Student: We have two sequences. The target is a transcriptional regulator from Alteromonadales, possibly just one domain of it: MNKVSKSNLKQLAESLENELIKYGATDEAAMALLNSLSTLIKSAKDGSLIDNVENVPGRMSFTEKGLSKYRDLEEAYALFKLEVTLGDFSDIN

The starting binder is a nanobody: QVQLVESGGGLVQAGGSLRLSCAASGITFPPDYMGWYRQAPGKERELVAGIMKDSGKTYYADSVKGRFTISRDNAKNTVYLQMNSLKPEDTAVYYCAAITLRGGIYLYWGQGTQVTVSS

Predicted complex (target, then binder):
């Protein structure tokens, strides 16, 4: 069972934010996704996210808005989403 | 209001170098991200290089890795692009962009500076 650490969660959130910012300058769908994730990303970065998240916005952004063409963004999103939805938060205090 | 002013473009022979500068003015806090983008005639605007304020992490397009270097002077809110070993395919209008995250997410663009690399 993989325990969530605040430092790893912050690193995953920062990686996702950085990719969204990089593509957001030229892609409105990436900018929109950054907006929809901004609160969750902030809580993952500042340590206030202490329990699993049921839903993470963004699936349609990749399947319908074309973000799947950015492999590095999609990977960062997938890793972050897996950590926050399926990670073991039981000891994160 | 925030303004981004690019400078340093021009005409240069293949193999030469140029240094672009982009100064952000009208800003009360440094942008969270600054980057250089370019657009050649008939093509879409593409990322060339980017730099994050806090981590200092940099990104480069594959076509410029090893030849271009992005750097940032946070005290002056200025980003630089050192372009070495220039090739004719680097010919484009180069644009500076900045993204701020305070109080919302805002994107700013400069007017662009022409870089022309002759063979």
């Amino acid at each position: 069972m993989n325990k969530v650490s605040k430092s790893n969660l912050k690193q995953l959130a920062e990686s996702l934010e950085n990719e969204l910012i990089k593509y957001g300058a030229t892609d409105e769908a990436a900018m929109a996704l950054l907006n929809s994730l901004s609160t969750l990303i902030k809580s993952a970065k500042d340590g206030s996210l202490i329990d699993n998240v049921e839903n993470v916005p963004g699936r349609m952004s990749f399947t319908e808005k074309g973000l799947s063409k950015y492999r590095d963004l999609e990977e960062a999103y997938a890793l972050f989403k897996l950590e926050v939805t399926l990670g073991d938060f039981s000891d994160i205090n | 209001q925030v303004q981004l002013v690019e400078s340093g473009g021009g005409l240069v022979q293949a193999g030469g170098s140029l240094r672009l500068s982009c100064a952000a003015s009208g800003i009360t806090f440094p942008p969270d991200y600054m980057g250089w983008y370019r657009q050649a005639p008939g093509k879409e605007r593409e990322l060339v290089a980017g730099i994050m304020k806090d981590s200092g992490k940099t990104y480069y397009a594959d076509s410029v890795k090893g030849r271009f270097t992005i750097s940032r002077d946070n005290a002056k809110n200025t980003v630089y692009l050192q372009m070495n070993s220039l090739k004719p395919e680097d010919t484009a209008v180069y644009y500076c962009a900045a993204i701020t995250l305070r109080g919302g997410i805002y994107l700013y663009w400069g007017q662009g500076t022409q870089v022309t690399v002759s063979s």

Where do they meet?

Tutor: All structures and binding effects here come from computation rather than measurement. The site is mostly helical: target Asn18, Ile21 and Lys22, then Ala25 and Thr26 in a loop, then Met31, Leu34 and Asn35. The binder covers it with its CDR loops and framework residues Tyr37, Leu47 and Trp109. Numbering runs sequentially along each chain, without an antibody scheme. Every mutation is in the binder, and each mutant is compared with the baseline, the best design so far.

Student: Tyr33 in CDR1 packs against target Ile21. I claim tyrosine 33 to threonine improves predicted binding. Do you agree?

Tutor: I disagree; predicted binding is far worse, with no reliable pose. Threonine probably cannot replace the broad surface the ring offers Ile21.

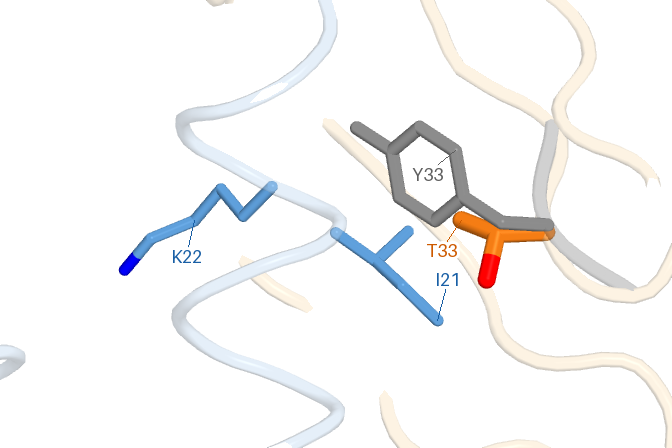
Tyrosine 33 to threonine, overlaid on the baseline pose, with the old side chain gray, the new one orange, and target Ile21 and Lys22 blue. Only one of the repeated predictions is pictured each time, with dashes for its possible hydrogen bonds; the text follows the consensus of the predictions, so the two can differ.

Student: Would tyrosine 33 to tryptophan, at that same Ile21 contact, give me a better predicted binder?

Tutor: No, a worse one, and its placement is uncertain. The larger ring may fit poorly among its present neighbors.

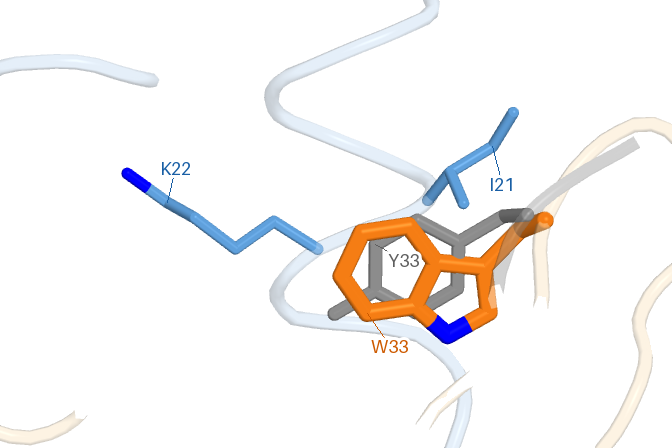
Tyrosine 33 to tryptophan, near target Ile21 and Lys22.

Student: In CDR3, Ile99 touches target Ile21 and Ala25, while Gly104 has no steady contact. With isoleucine 99 to valine and glycine 104 to glutamate, would modelled binding strengthen?

Tutor: No, it would weaken greatly, and no convincing complex emerges. Valine may leave a gap, or losing glycine may strain the loop.

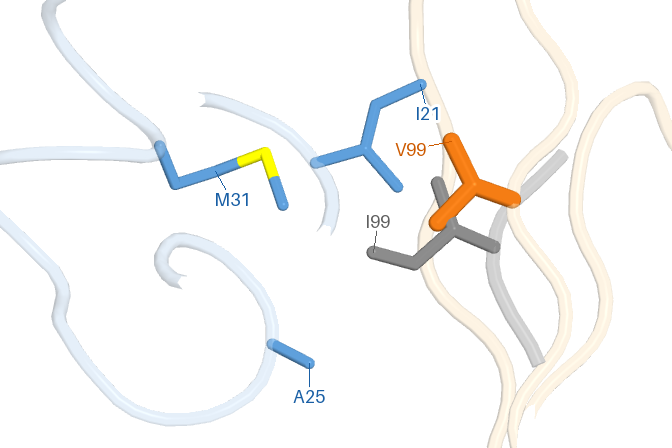
Isoleucine 99 to valine, near target Ile21, Ala25 and Met31.

Student: Tyr33 and CDR3's Leu101 both rest on target Ile21. Suppose I say tyrosine 33 to glutamate plus leucine 101 to arginine makes a better binder.

Tutor: I disagree; it is predicted to be much worse, with no dependable pose. Both put charge beside a hydrocarbon side chain, which is probably costly.

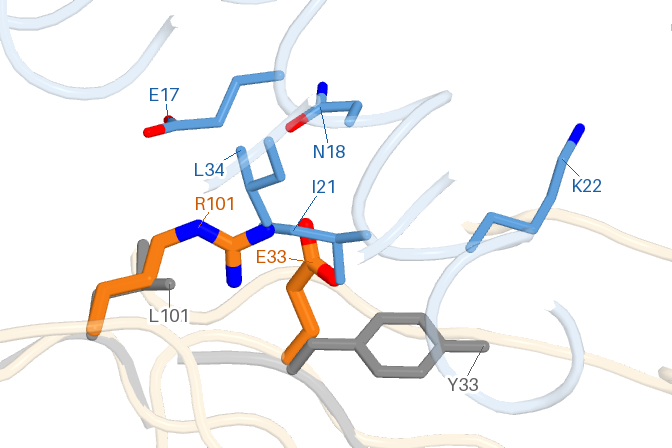
Tyrosine 33 to glutamate and leucine 101 to arginine, overlaid on the baseline pose near target Glu17, Ile21 and Lys22.

Student: Tyr33 and Ile99 also share target Ile21. Would ordering tyrosine 33 to glycine with isoleucine 99 to valine get me a better binder?

Tutor: No, the prediction is far worse and leaves the docking unresolved. Both remove nonpolar surface, likely uncovering Ile21.

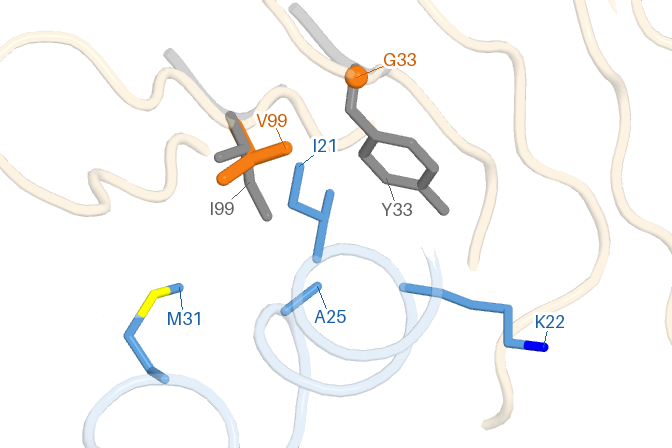
Tyrosine 33 to glycine and isoleucine 99 to valine, overlaid on the baseline pose near target Ile21 and Ala25.

Student: Met52 in CDR2 lies against target Asn18 and Ile21, the latter shared with Tyr33. If the binder carried tyrosine 33 to phenylalanine and methionine 52 to phenylalanine, would predicted binding strengthen?

Tutor: No, it would weaken, and the pose is doubtful. Neither new ring has a hydroxyl for hydrogen bonding, which may matter, but their effects cannot be separated.

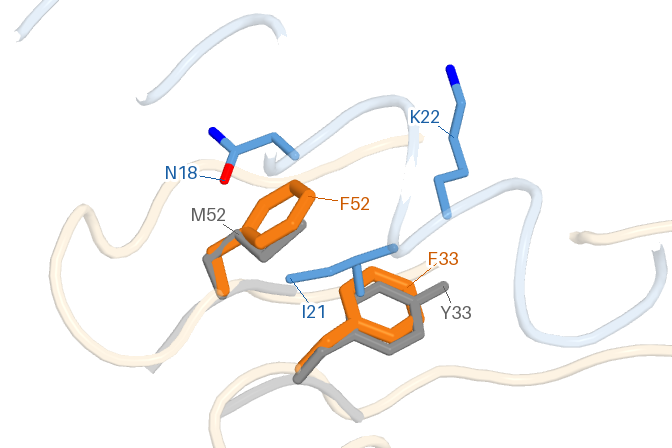
Tyrosine 33 and methionine 52 to phenylalanine, overlaid on the baseline pose near target Asn18 and Ile21.

Student: Tyr59 in CDR2 hydrogen-bonds to target Asn18 and packs against it and Lys22; Ile99 touches Ile21 and Ala25. My claim is that tyrosine 59 to histidine with isoleucine 99 to tyrosine binds better.

Tutor: The prediction disagrees: far worse, with no trustworthy placement. Tyrosine may crowd position 99, and histidine may miss the old contacts.

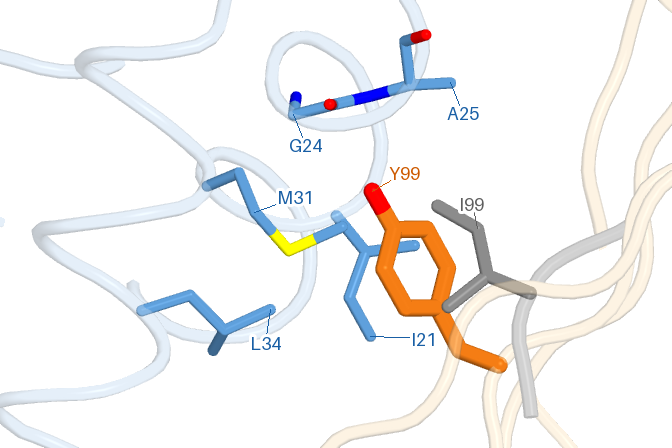
Isoleucine 99 to tyrosine, near target Ile21, Gly24 and Ala25.

Student: Would tyrosine 33 to threonine with tyrosine 59 to valine be a better order? The old rings touch target Ile21, and Asn18 and Lys22, respectively.

Tutor: No, it is predicted to bind much worse, without a settled pose. Threonine 33 alone already causes a large drop, so we learn little about valine.

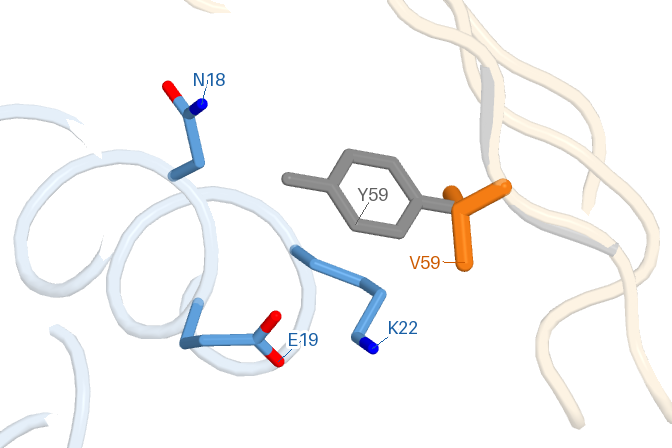
Tyrosine 59 to valine, overlaid on the baseline pose near target Asn18 and Lys22.

Student: Leu107 in CDR3 meets target Ala25 and Met31, and Tyr33 meets Ile21. Would tyrosine 33 to leucine plus leucine 107 to alanine strengthen modelled binding?

Tutor: No, it would fall sharply, and the binder has no clear position. Shrinking both side chains probably loosens packing in separate parts of the site.

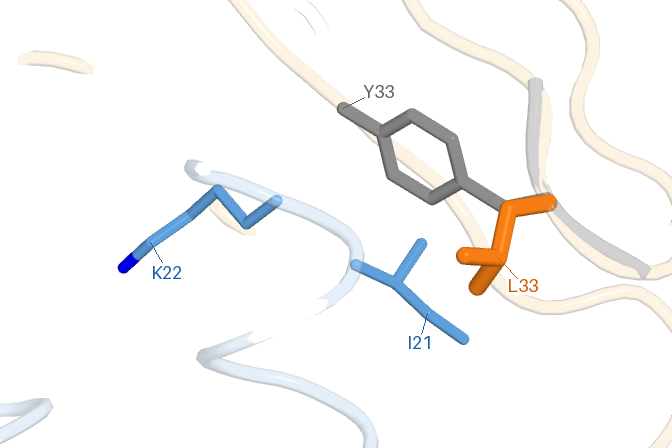
Tyrosine 33 to leucine, overlaid on the baseline pose near target Ile21 and Lys22.

Student: Take methionine 52 to tyrosine, where the old residue touches target Asn18 and Ile21. I claim it binds better. Agreed?

Tutor: Agreed, it is predicted to bind better and becomes the baseline. Tyr52 packs against Asn18 and hydrogen-bonds to its backbone, though the Ile21 contact goes. Binder Tyr33 now reaches Lys22 too. A ring tipped with a hydroxyl probably suits this spot by combining packing with a polar anchor.

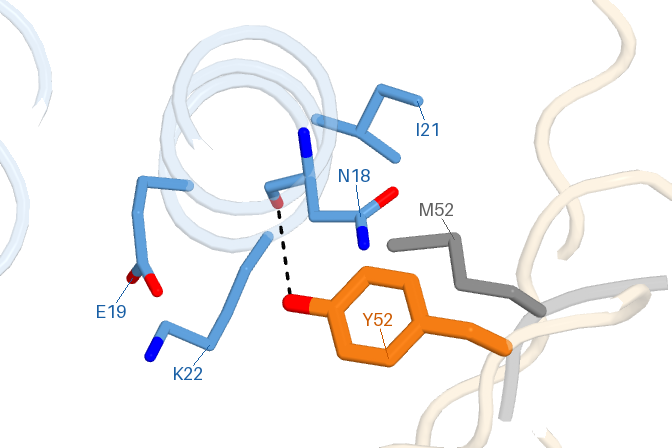
Methionine 52 to tyrosine, near target Asn18, Ile21 and Lys22.

Student: Lys57 in CDR2 has no steady contact, and Leu107 now rests on target Ala25. Would lysine 57 to glycine with leucine 107 to proline give me a better binder?

Tutor: No, a far worse one by prediction, with no credible pose. Proline restricts the backbone and glycine loosens it, so either loop might lose its shape.

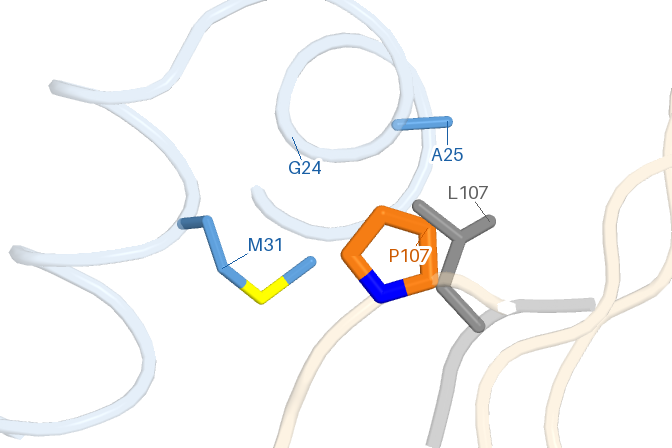
Leucine 107 to proline, near target Gly24, Ala25 and Met31.

Student: Tyr52 holds target Asn18, and Leu107 touches Ala25. With tyrosine 52 to arginine and leucine 107 to threonine, would computed binding get stronger?

Tutor: No, much weaker, and the docking is unreliable. Flexible arginine may not reproduce the ring's fit, while threonine offers Ala25 less nonpolar surface.

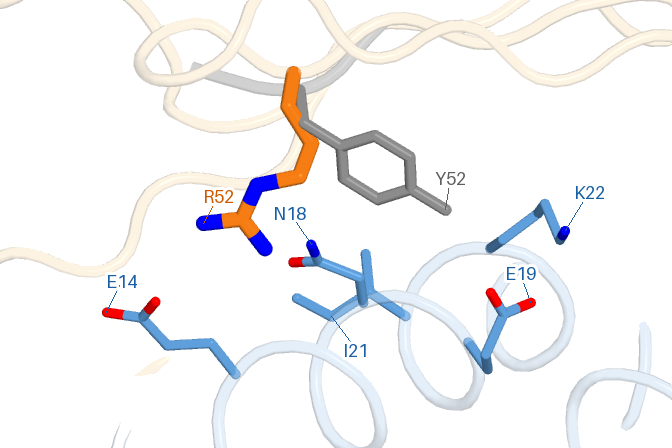
Tyrosine 52 to arginine, overlaid on the baseline pose near target Asn18, Glu19 and Lys22.

Student: Tyr33 now touches target Ile21 and Lys22, and Tyr59 just Lys22. I claim tyrosine 33 to tryptophan with tyrosine 59 to valine binds better. Do you agree?

Tutor: I agree; predicted binding improves, and both join the baseline. The new residues keep those contacts, while binder Tyr52 gains Ile21 and Leu107 regains Met31. In exchange, Tyr37 loses its hydrogen bond to the Lys22 backbone, Leu47 leaves Lys22, and Ile105 leaves Met31.

Student: Yet tryptophan 33 alone lowers predicted binding in the starting design.

Tutor: Its surroundings differ now. Smaller Val59 may make room for it, or Tyr52 may change how it sits. Neither mutation can take the credit alone.

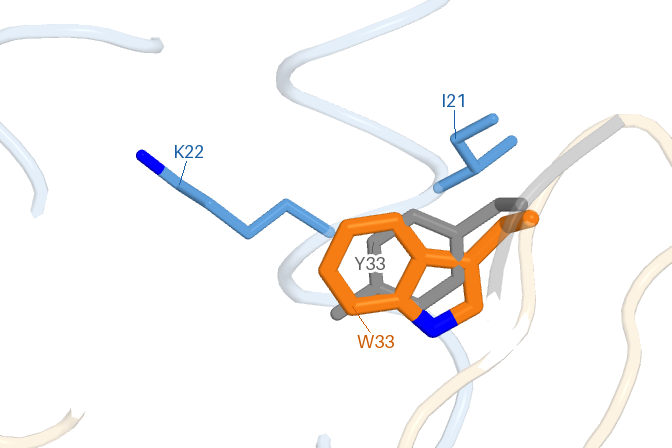
Tyrosine 33 to tryptophan, near target Ile21 and Lys22.

Student: Neither Thr58 in CDR2 nor Arg102 in CDR3 steadily touches the target. Would ordering threonine 58 to alanine with arginine 102 to leucine give me a better binder?

Tutor: Yes, a better predicted binder, so both enter the baseline. Neither new residue makes a steady contact either, so contacts don't explain the gain. An effect on loop shape is possible.

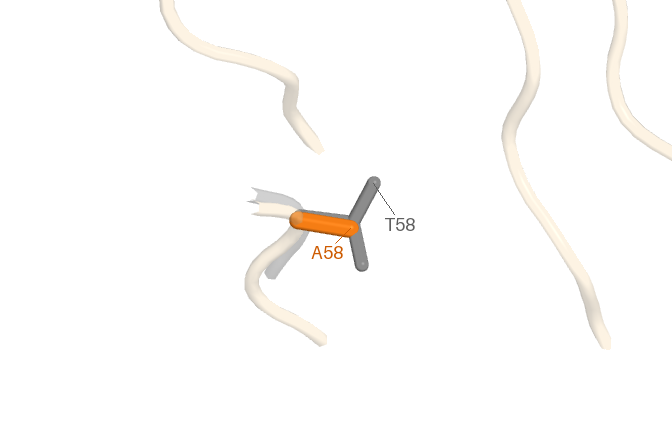
Threonine 58 to alanine, with no target residue close enough to draw.

Student: Asp32 in CDR1 only grazes target Ile21, while Leu101 packs against Glu17 and Ile21. With aspartate 32 to serine and leucine 101 to histidine, would modelled binding strengthen?

Tutor: No, it would weaken. Ser32 still just brushes Ile21. His101 keeps Ile21 and hydrogen-bonds to Glu17, but binder Tyr52 loses Ile21. The new bond may not repay poorer nonpolar packing, though serine could contribute to the loss.

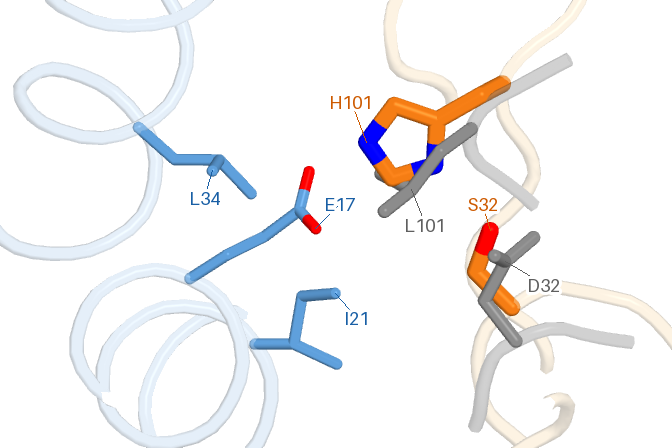
Aspartate 32 to serine and leucine 101 to histidine, near target Glu17, Ile21 and Leu34.

Student: Asp32 skims target Ile21, and Trp33 covers Ile21 and Lys22. My claim is that aspartate 32 to glutamate with tryptophan 33 to aspartate binds better.

Tutor: I disagree; predicted binding is far worse, with no stable placement. Lys22 is positive, but any attraction to aspartate probably cannot replace a large ring against Ile21.

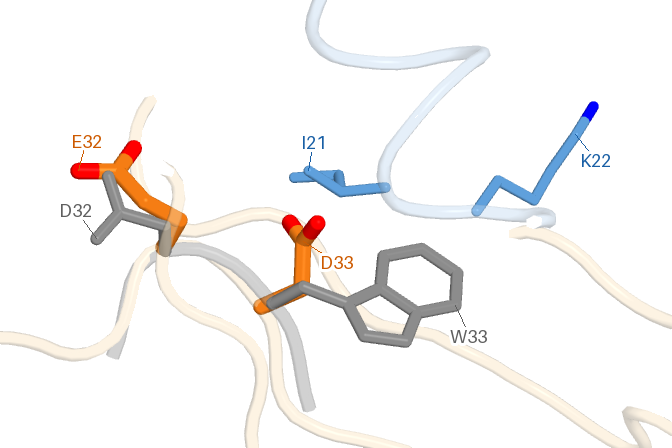
Aspartate 32 to glutamate and tryptophan 33 to aspartate, overlaid on the baseline pose near target Ile21 and Lys22.

Student: Val59 touches target Lys22, as does Trp33 along with Ile21. Would tryptophan 33 to aspartate plus valine 59 to glutamine give me a better binder?

Tutor: No, the prediction is much worse, and the pose is undetermined. Both substitute polar groups for packing surface. Aspartate 33 recurs, making it a likely culprit, although it never appears alone.

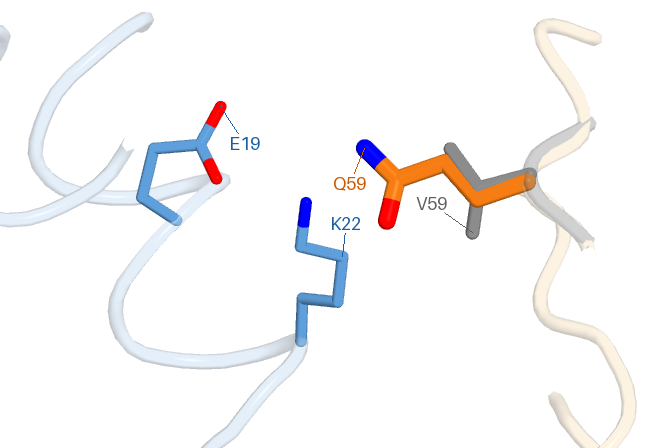
Valine 59 to glutamine, overlaid on the baseline pose near target Glu19 and Lys22.

Student: Which design is best overall?

Tutor: The one carrying Trp33, Tyr52, Ala58, Val59 and Leu102. It is predicted to bind far better than the start, with a confidently modelled interface: QVQLVESGGGLVQAGGSLRLSCAASGITFPPDWMGWYRQAPGKERELVAGIYKDSGKAVYADSVKGRFTISRDNAKNTVYLQMNSLKPEDTAVYYCAAITLLGGIYLYWGQGTQVTVSS

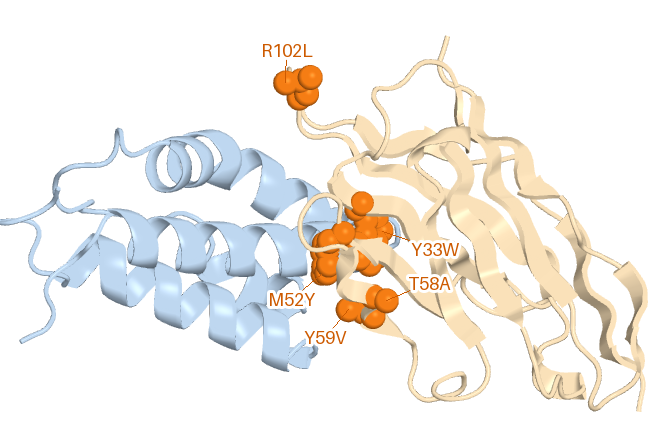
The final complex, with the target pale blue, the binder pale orange, and side chains that differ from the start as orange spheres.

Student: So what does this target want from a binder?

Tutor: The predictions favor nonpolar cover around target Ile21, supplied by binder Trp33, Tyr52, Ile99 and Leu101. Position 33 favors a large aromatic ring, with tryptophan preferred only in the company of Tyr52 and Val59. At 52 they favor tyrosine, which also hydrogen-bonds to the target's Asn18 backbone.

Target Lys22 is met by packing from binder Trp33, Val59 and Leu47, which touches it again in the final model. Further along, binder Tyr37, Leu107 and Trp109 cover target Ala25, with Tyr37 reaching Thr26 and Leu107 reaching Met31, while Ile105 rests on Leu34 and Asn35.

The predictions discourage small or charged residues at 33. More tentatively, since those mutations come in pairs, they discourage resizing Ile99, putting polar residues at 101, and shortening Leu107 or making it proline. They favor keeping close packing around Ile21 over trading it for a hydrogen bond.